# Substitutions in a nanobody against an AlpA family regulator

The target is an AlpA family transcriptional regulator from the Rhizobium/Agrobacterium group.

Target sequence: MHKFDNPNALLTLEEVAEYVGCARSTVYRLVAEGELPRFFKIGKINFMRVATLRTFIEKREQSALAA

Starting nanobody, numbered sequentially: QVQLQESGGGLVQAGGSLRLSCAVSGITIDDYDMYWYRQAPGKQRELVAIIIDDDDIYYADSAKGRFTISRDNTKNTVYLQMDNLKPEDTAVYYCNARRNSDRYWGQGTQVTVSS

Modelled complex:
Amino acid sequence: MHKFDNPNALLTLEEVAEYVGCARSTVYRLVAEGELPRFFKIGKINFMRVATLRTFIEKREQSALAA
Amino acid sequence: QVQLQESGGGLVQAGGSLRLSCAVSGITIDDYDMYWYRQAPGKQRELVAIIIDDDDIYYADSAKGRFTISRDNTKNTVYLQMDNLKPEDTAVYYCNARRNSDRYWGQGTQVTVSS
């Protein structure tokens, strides 16, 4: 089972970029603009939970379909 | 007590350069994401650059190719090298440290670019 299939898994910046399919710098821009969820730190590493990213994407998809 | 103290601002002619410093006490900058923002009179504060790690740096489009963010963890200091300055870069520049719910701001340093 891929890490992305586990809603409790913590994604690093690089893994979020892989999940979304964009460059790492694009992830930071989108987070800074409010277009992706914020990271949180454990130690010195920024993380985002798979469930958080999925929920965000689902809400954006729902909004687009309802229009 | 956390303090962020910006310095290095001033008056400079267009095409010139300035180096801003943000000296930090009370926290270790290596544990934080460090930001530079700027705010011109009557405008919203806008992001300039972010340094997460020496390998993880982001620049706003207005800064790309002209500005360089860096840090020195041994001096607990963040820098913004600004080259080829333009009058539209005139603003108060703010240093900001973020970690989870922790957010700390400096008082800002004025940069004025004359034509």
């Amino acid at each position: 089972m891929h890490k992305f299939d586990n809603p409790n898994a913590l994604l690093t910046l690089e893994e979020v970029a892989e999940y979304v399919g964009c460059a790492r710098s694009t992830v930071y821009r989108l987070v800074a603009e409010g277009e992706l969820p914020r990271f949180f730190k454990i130690g010195k590493i920024n993380f985002m939970r798979v469930a958080t990213l999925r929920t965000f994407i689902e809400k954006r998809e729902q909004s687009a379909l309802a229009a | 007590q956390v303090q962020l103290q910006e310095s290095g601002g001033g008056l400079v002619q267009a095409g010139g350069s300035l180096r801003l410093s943000c000296a930090v006490s009370g926290i270790t900058i290596d544990d934080y994401d460090m930001y530079w923002y700027r705010q011109a009179p009557g405008k919203q504060r806008e992001l300039v650059a972010i340094i997460i790690d020496d390998d993880d740096i982001y620049y706003a489009d207005s800064a790309k190719g002209r500005f360089t963010i860096s840090r020195d963890n041994t001096k607990n200091t963040v820098y913004l090298q600004m080259d080829n300055l333009k009058p539209e870069d005139t603003a108060v520049y703010y240093c900001n440290a973020r970690r989870n719910s922790d957010r700390y701001w400096g008082q800002g340093t004025q940069v004025t670019v004359s034509s």

Every structure and outcome here is a model's prediction, and none has been checked by experiment.

## 1. Tyr32→Asn/Asp33→Leu

The variant with Tyr32→Asn/Asp33→Leu is predicted to bind more weakly than the parent, meaning the best design so far. In CDR1, Tyr32 only grazes the target's Lys41, while Asp33 forms a salt bridge with it and hydrogen-bonds to the target's Asn46. Leucine can do neither, a plausible reason why no reliable pose emerges, though Asn32 may contribute.

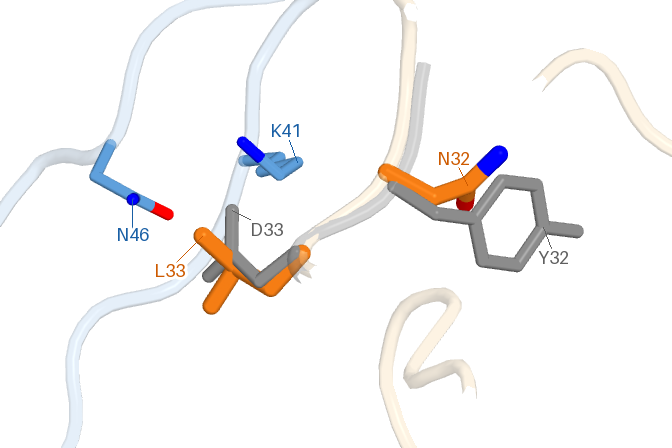
Asp33→Leu and Tyr32→Asn laid onto the parent's pose near Lys41 and Asn46, with old side chains gray, new ones orange and target residues blue. Only one of the repeated predictions is pictured each time, with dashes for its possible hydrogen bonds; the discussion ignores those that don't recur across predictions.

## 2. Asn100→Tyr

Relative to the parent, Asn100→Tyr is predicted to disfavor complex formation. Asn100, in CDR3, rests against the target's Lys41 and hydrogen-bonds to its backbone. The tyrosine variant cannot be placed with confidence, suggesting that a large ring fits poorly so close to the target's strand.

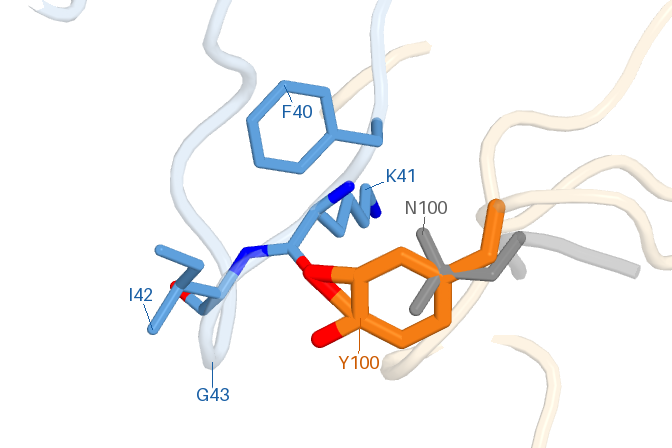
Asn100→Tyr beside the target's Phe40, Lys41, Ile42 and Gly43.

## 3. Asp30→Ile/Asp56→Asn

With Asp30→Ile/Asp56→Asn, recognition of the target is expected to deteriorate. Asp30 in CDR1 pairs with the target's Lys44, and Asp56 in CDR2 with its Arg24. Neutralizing both removes those salt bridges and leaves the pose uncertain, but we cannot tell which loss matters more.

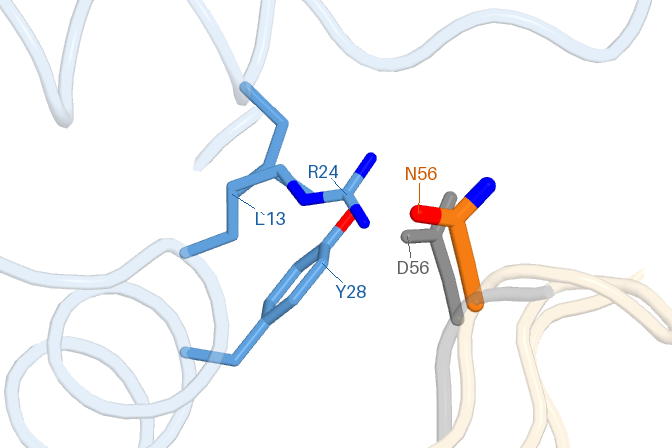
Asp56→Asn near the target's Leu13, Arg24 and Tyr28.

## 4. Thr28→Ser

For Thr28→Ser, the prediction is essentially no change from the parent, which is kept. Neither side chain makes lasting contact with the target, so trimming a methyl group from this CDR1 position apparently matters little.

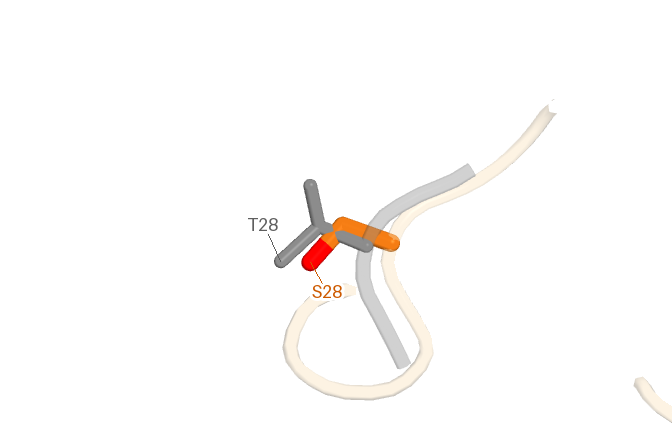
Thr28→Ser, with no target residue close enough to draw.

## 5. Arg98→Tyr/Asn100→Asp

The Arg98→Tyr/Asn100→Asp variant is predicted to bind comparably to the parent and is not adopted. In CDR3, Arg98 sits near the target's Arg38, positive against positive, whereas Tyr98 lies against that arginine without the repulsion. Asp100 keeps the hydrogen bond to the target's Lys41 backbone but loses the packing, and Asp56 gains a hydrogen bond to the target's Tyr28. Gains and losses may cancel.

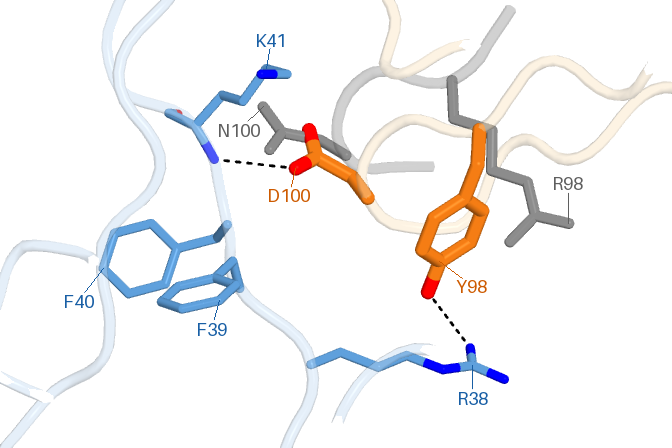
Asn100→Asp and Arg98→Tyr along the target's Arg38, Phe39, Phe40 and Lys41.

## 6. Asp31→Trp/Asn100→Met

Asp31→Trp/Asn100→Met appears to disfavor the modelled complex. Asp31, in CDR1, only brushes the target's Lys41 and Lys44, so it has little contact to lose. Methionine lacks the amide suited to hydrogen bonding at position 100, which could explain the unsettled pose, as could tryptophan's bulk.

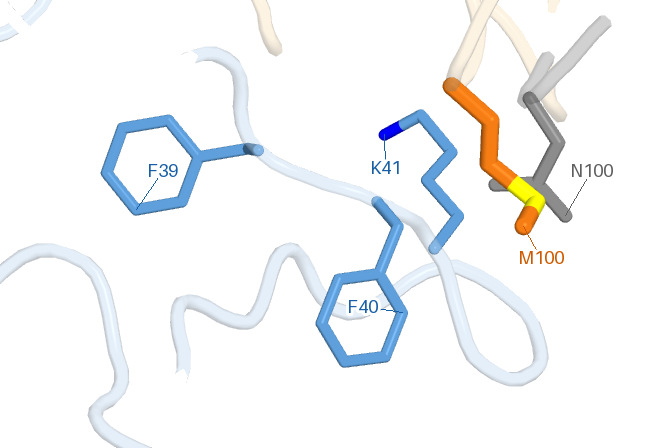
Asn100→Met beside the target's Phe39, Phe40 and Lys41.

## 7. Asp56→Glu/Asn100→Tyr

Make Asp56→Glu/Asn100→Tyr, and predicted recognition declines. Glutamate retains the charge that pairs with the target's Arg24, yet no convincing pose results. Since Tyr100 is unfavorable alone, this says little about the longer acid.

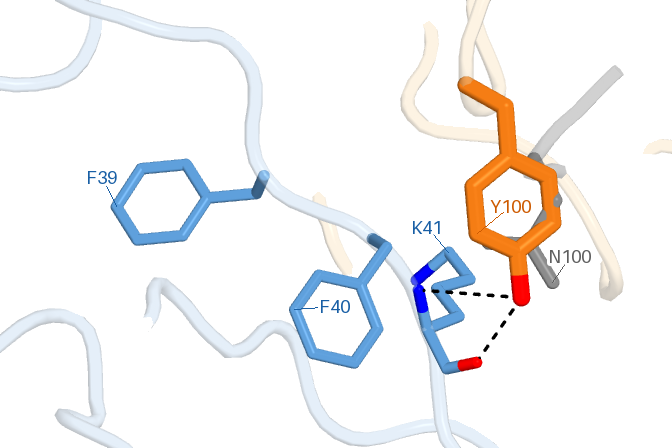
Asn100→Tyr near the target's Phe39, Phe40 and Lys41.

## 8. Arg98→Glu

Arg98→Glu is a predicted improvement on the parent. Reversing the charge turns repulsion from the target's Arg38 into a salt bridge, the likely source of the gain. Asp56 also picks up a hydrogen bond to the target's Tyr28. This variant becomes the parent.

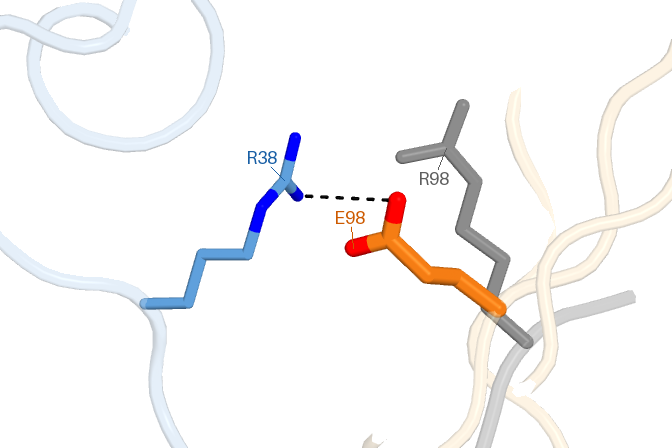
Arg98→Glu facing the target's Arg38.

## 9. Ile52→Trp/Asp53→Asn

With Ile52→Trp/Asp53→Asn in CDR2, the nanobody is predicted to bind more strongly. Trp52 meets the target's Tyr28 as isoleucine did, but offers a broader, aromatic surface. Asp53 had no stable contact, while Asn53 leans on the target's Lys41 and hydrogen-bonds to its Lys44 backbone.

The pose also shifts. Asp31 now pairs with the target's Lys44 and Asp54 with its Arg24, and Ile50 moves from the target's Tyr28 to Ala32. The hydrogen bonds from Asp33 to Asn46 and from Asp56 to Tyr28 disappear. Both substitutions carry forward and share the credit.

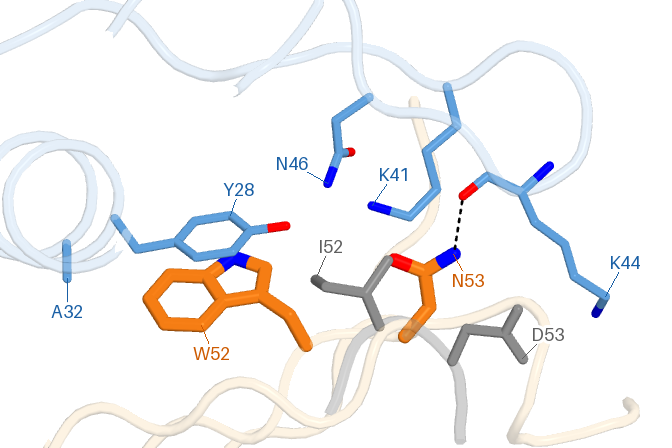
Ile52→Trp and Asp53→Asn among the target's Tyr28, Ala32, Lys41, Lys44 and Asn46.

## 10. Asn53→Trp

Against the new parent, Asn53→Trp is predicted to strongly disfavor complex formation. The ring touches the target's Lys41, Lys44 and Ile45, but the hydrogen bond to the Lys44 backbone is gone. Extra surface seems a poor trade for a compact polar group here.

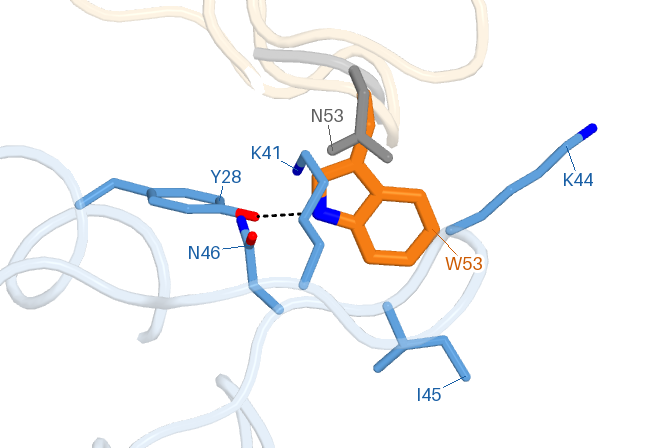
Asn53→Trp amid the target's Tyr28, Lys41, Lys44, Ile45 and Asn46.

## 11. Tyr35→Ser/Asn100→Lys

After Tyr35→Ser/Asn100→Lys, recognition is expected to deteriorate sharply. No trustworthy pose is found. Lys100 would put a long, positive side chain where asparagine meets the target's Lys41. Tyr35 has no persistent target contact, though shrinking it might disturb the nanobody's own packing.

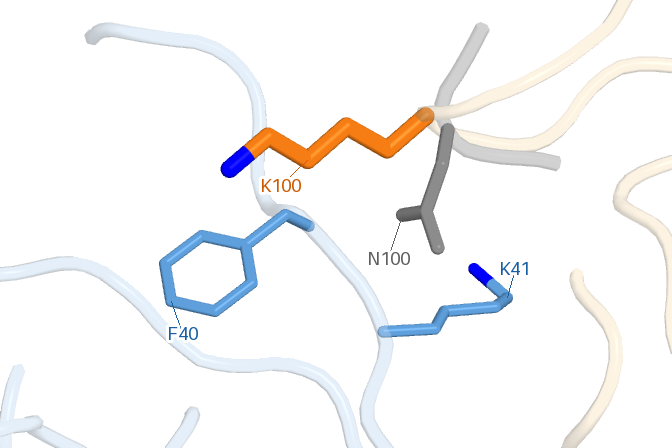
Asn100→Lys laid onto the parent's pose by the target's Phe40 and Lys41.

## 12. Asp54→Trp/Asp56→Tyr

Asp54→Trp/Asp56→Tyr is a predicted step back from the parent. Asp54 forms a salt bridge with the target's Arg24 and both touches and hydrogen-bonds to its Tyr28, whereas Trp54 merely skims Tyr28 and Asn46. Tyr56 keeps contact with the target's Tyr28 and adds Ser25, and Asn53 gains a hydrogen bond to Asn46. These gains apparently fail to replace the acid at 54.

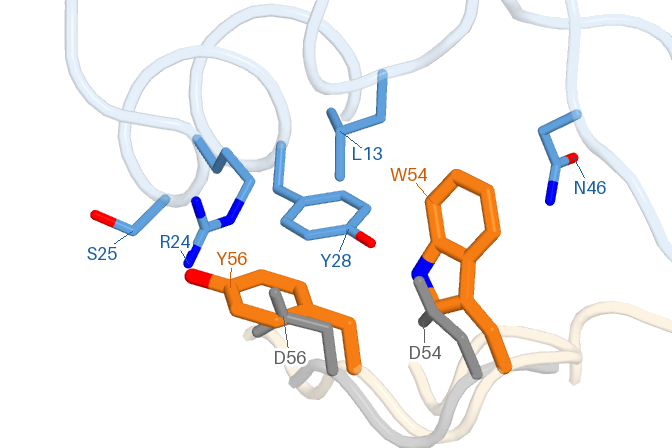
Asp54→Trp and Asp56→Tyr near the target's Leu13, Arg24, Ser25, Tyr28 and Asn46.

## 13. Glu98→Tyr/Asn100→Glu

The Glu98→Tyr/Asn100→Glu variant is predicted to bind far more weakly. Tyrosine cannot keep the salt bridge to the target's Arg38, and glutamate may be too long to reproduce asparagine's hydrogen bond to the Lys41 backbone. With the pose unresolved, either could be responsible.

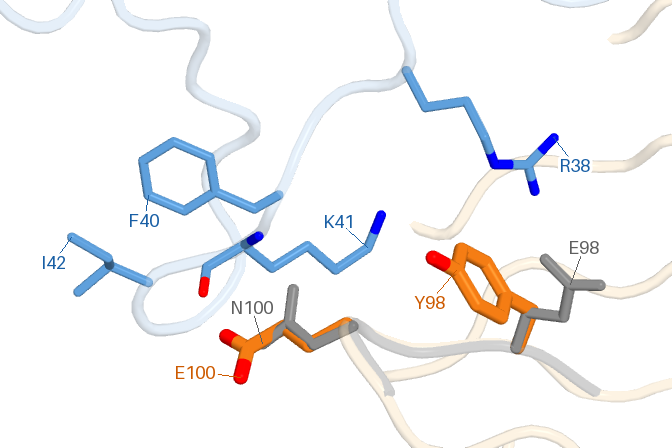
Glu98→Tyr and Asn100→Glu laid onto the parent's pose near the target's Arg38, Phe40, Lys41 and Ile42.

## 14. Trp52→Ile/Asp56→Leu

Trp52→Ile/Asp56→Leu appears to heavily disfavor the modelled complex. Ile52 still touches the target's Tyr28, while Leu56 leaves it for Leu13. Asp30 and Asn100 gain packing against the target's Lys44 and Phe40, respectively. However, the Asp31 salt bridge is lost, along with Ile50's contact with Ala32 and Asn53's with Lys41. Those contacts arrived with Trp52, hinting that it supports the shifted pose, though Leu56 confounds the comparison.

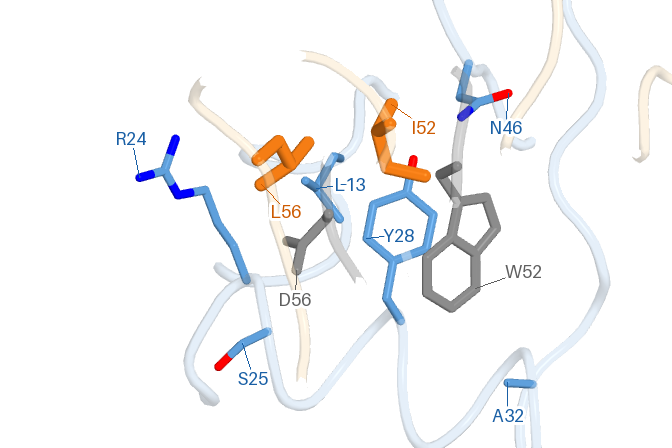
Trp52→Ile and Asp56→Leu near the target's Leu13, Arg24, Ser25, Tyr28, Ala32 and Asn46.

## 15. Asp33→Ser

If Asp33→Ser is made, predicted recognition falls steeply. Serine is polar but uncharged, so it cannot form the salt bridge with the target's Lys41, and the model no longer settles on a pose. As a lone substitution, it is good evidence that this charge pair anchors the interface.

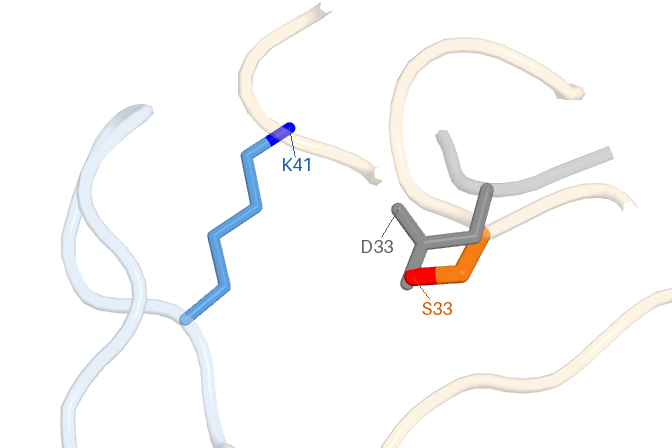
Asp33→Ser beside the target's Lys41.

## 16. Asp31→Tyr/Asp56→Ala

Asp31→Tyr/Asp56→Ala counts as a predicted improvement. Tyr31 gives up a salt bridge with the target's Lys44 and instead lies against the loop at Gly43 and Lys44. Ala56 retains contact with the target's Tyr28, and its lost charge may be dispensable now that Asp54 pairs with Arg24. The effects cannot be separated, and both substitutions enter the parent.

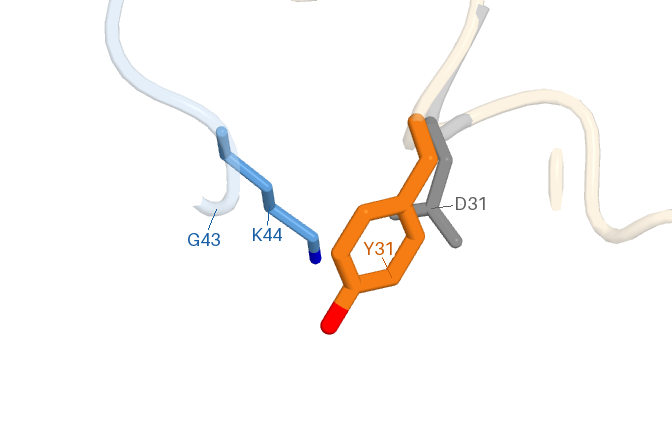
Asp31→Tyr by the target's Gly43 and Lys44.

## 17. Asn53→Thr/Tyr58→Ser

With Asn53→Thr/Tyr58→Ser, predicted binding is comparable to that of the parent, which stays. Thr53 preserves the hydrogen bond to the target's Lys44 backbone and nestles against Lys41 and Lys44, though the hydrogen bond to Lys41 goes.

In CDR2, Tyr58 covers the target's Arg29, Ala32 and Glu33 and hydrogen-bonds to the last, while Ser58 scarcely reaches Tyr28 and Arg29. Elsewhere, Trp52 loses the target's Ala32 and Asp30 settles against Lys44. The contacts do not readily explain why these losses cost so little.

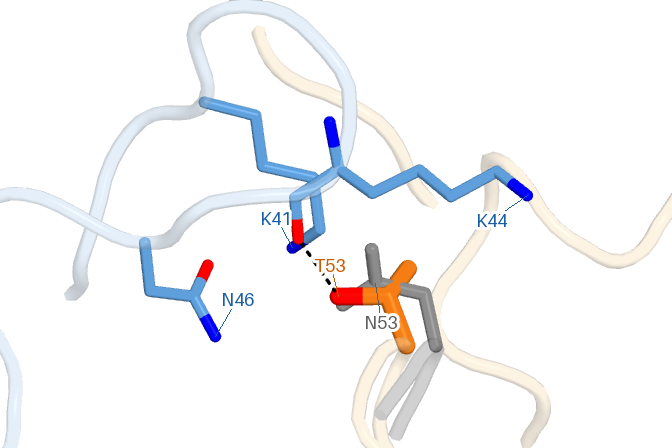
Asn53→Thr near the target's Lys41, Lys44 and Asn46.

## 18. Asp54→Ile/Asn100→Tyr

Relative to the parent, Asp54→Ile/Asn100→Tyr is predicted to greatly disfavor complex formation. Isoleucine cannot make the polar contacts with the target's Arg24 and Tyr28, and no dependable pose remains. Tyr100 is already a known liability, so the cost of Ile54 itself is unclear.

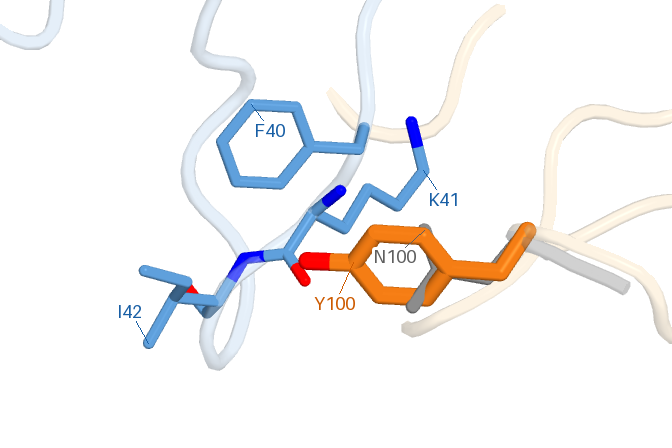
Asn100→Tyr laid onto the parent's pose beside the target's Phe40, Lys41 and Ile42.

## The final design

The best design is variant 16, carrying Asp31→Tyr/Ile52→Trp/Asp53→Asn/Asp56→Ala/Arg98→Glu. It is predicted to bind far better than the starting nanobody, with moderate confidence in the modelled interface.

Final sequence: QVQLQESGGGLVQAGGSLRLSCAVSGITIDYYDMYWYRQAPGKQRELVAIIWNDDAIYYADSAKGRFTISRDNTKNTVYLQMDNLKPEDTAVYYCNAERNSDRYWGQGTQVTVSS

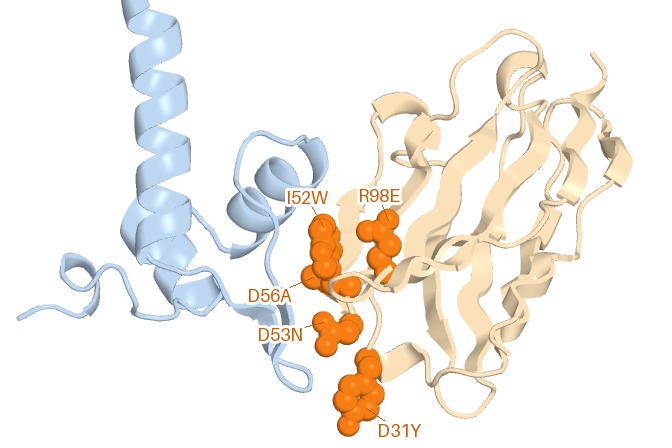
The final complex, with the target pale blue, the nanobody pale orange and side chains that differ from the start as orange spheres.

## What this target wants

The predictions favor acids placed opposite the target's basic residues. Single substitutions make the best case for the nanobody's Asp33 against Lys41 and Glu98 against Arg38. Asp54 against Arg24 and Asp30 against Lys44 fit the pattern, but are only changed alongside other positions.

Near the target's backbone at Lys41 and Lys44, short polar side chains are preferred: asparagine or possibly threonine at nanobody position 53, and asparagine or possibly aspartate at 100. Arg99 also hydrogen-bonds to the backbone, at the target's Gly43, but is never varied.

Aromatic rings suit particular spots, with Trp52 against the target's Tyr28 and Ala32, and Tyr31 against its Gly43–Lys44 loop, though each arrives with a partner substitution. Alanine suffices at 56, and Tyr58 seems less essential than its contacts suggest.

The predictions argue against removing the acids at 33 and 54, putting long or bulky side chains at 53 or 100, and placing positive charge at 98, opposite the target's Arg38.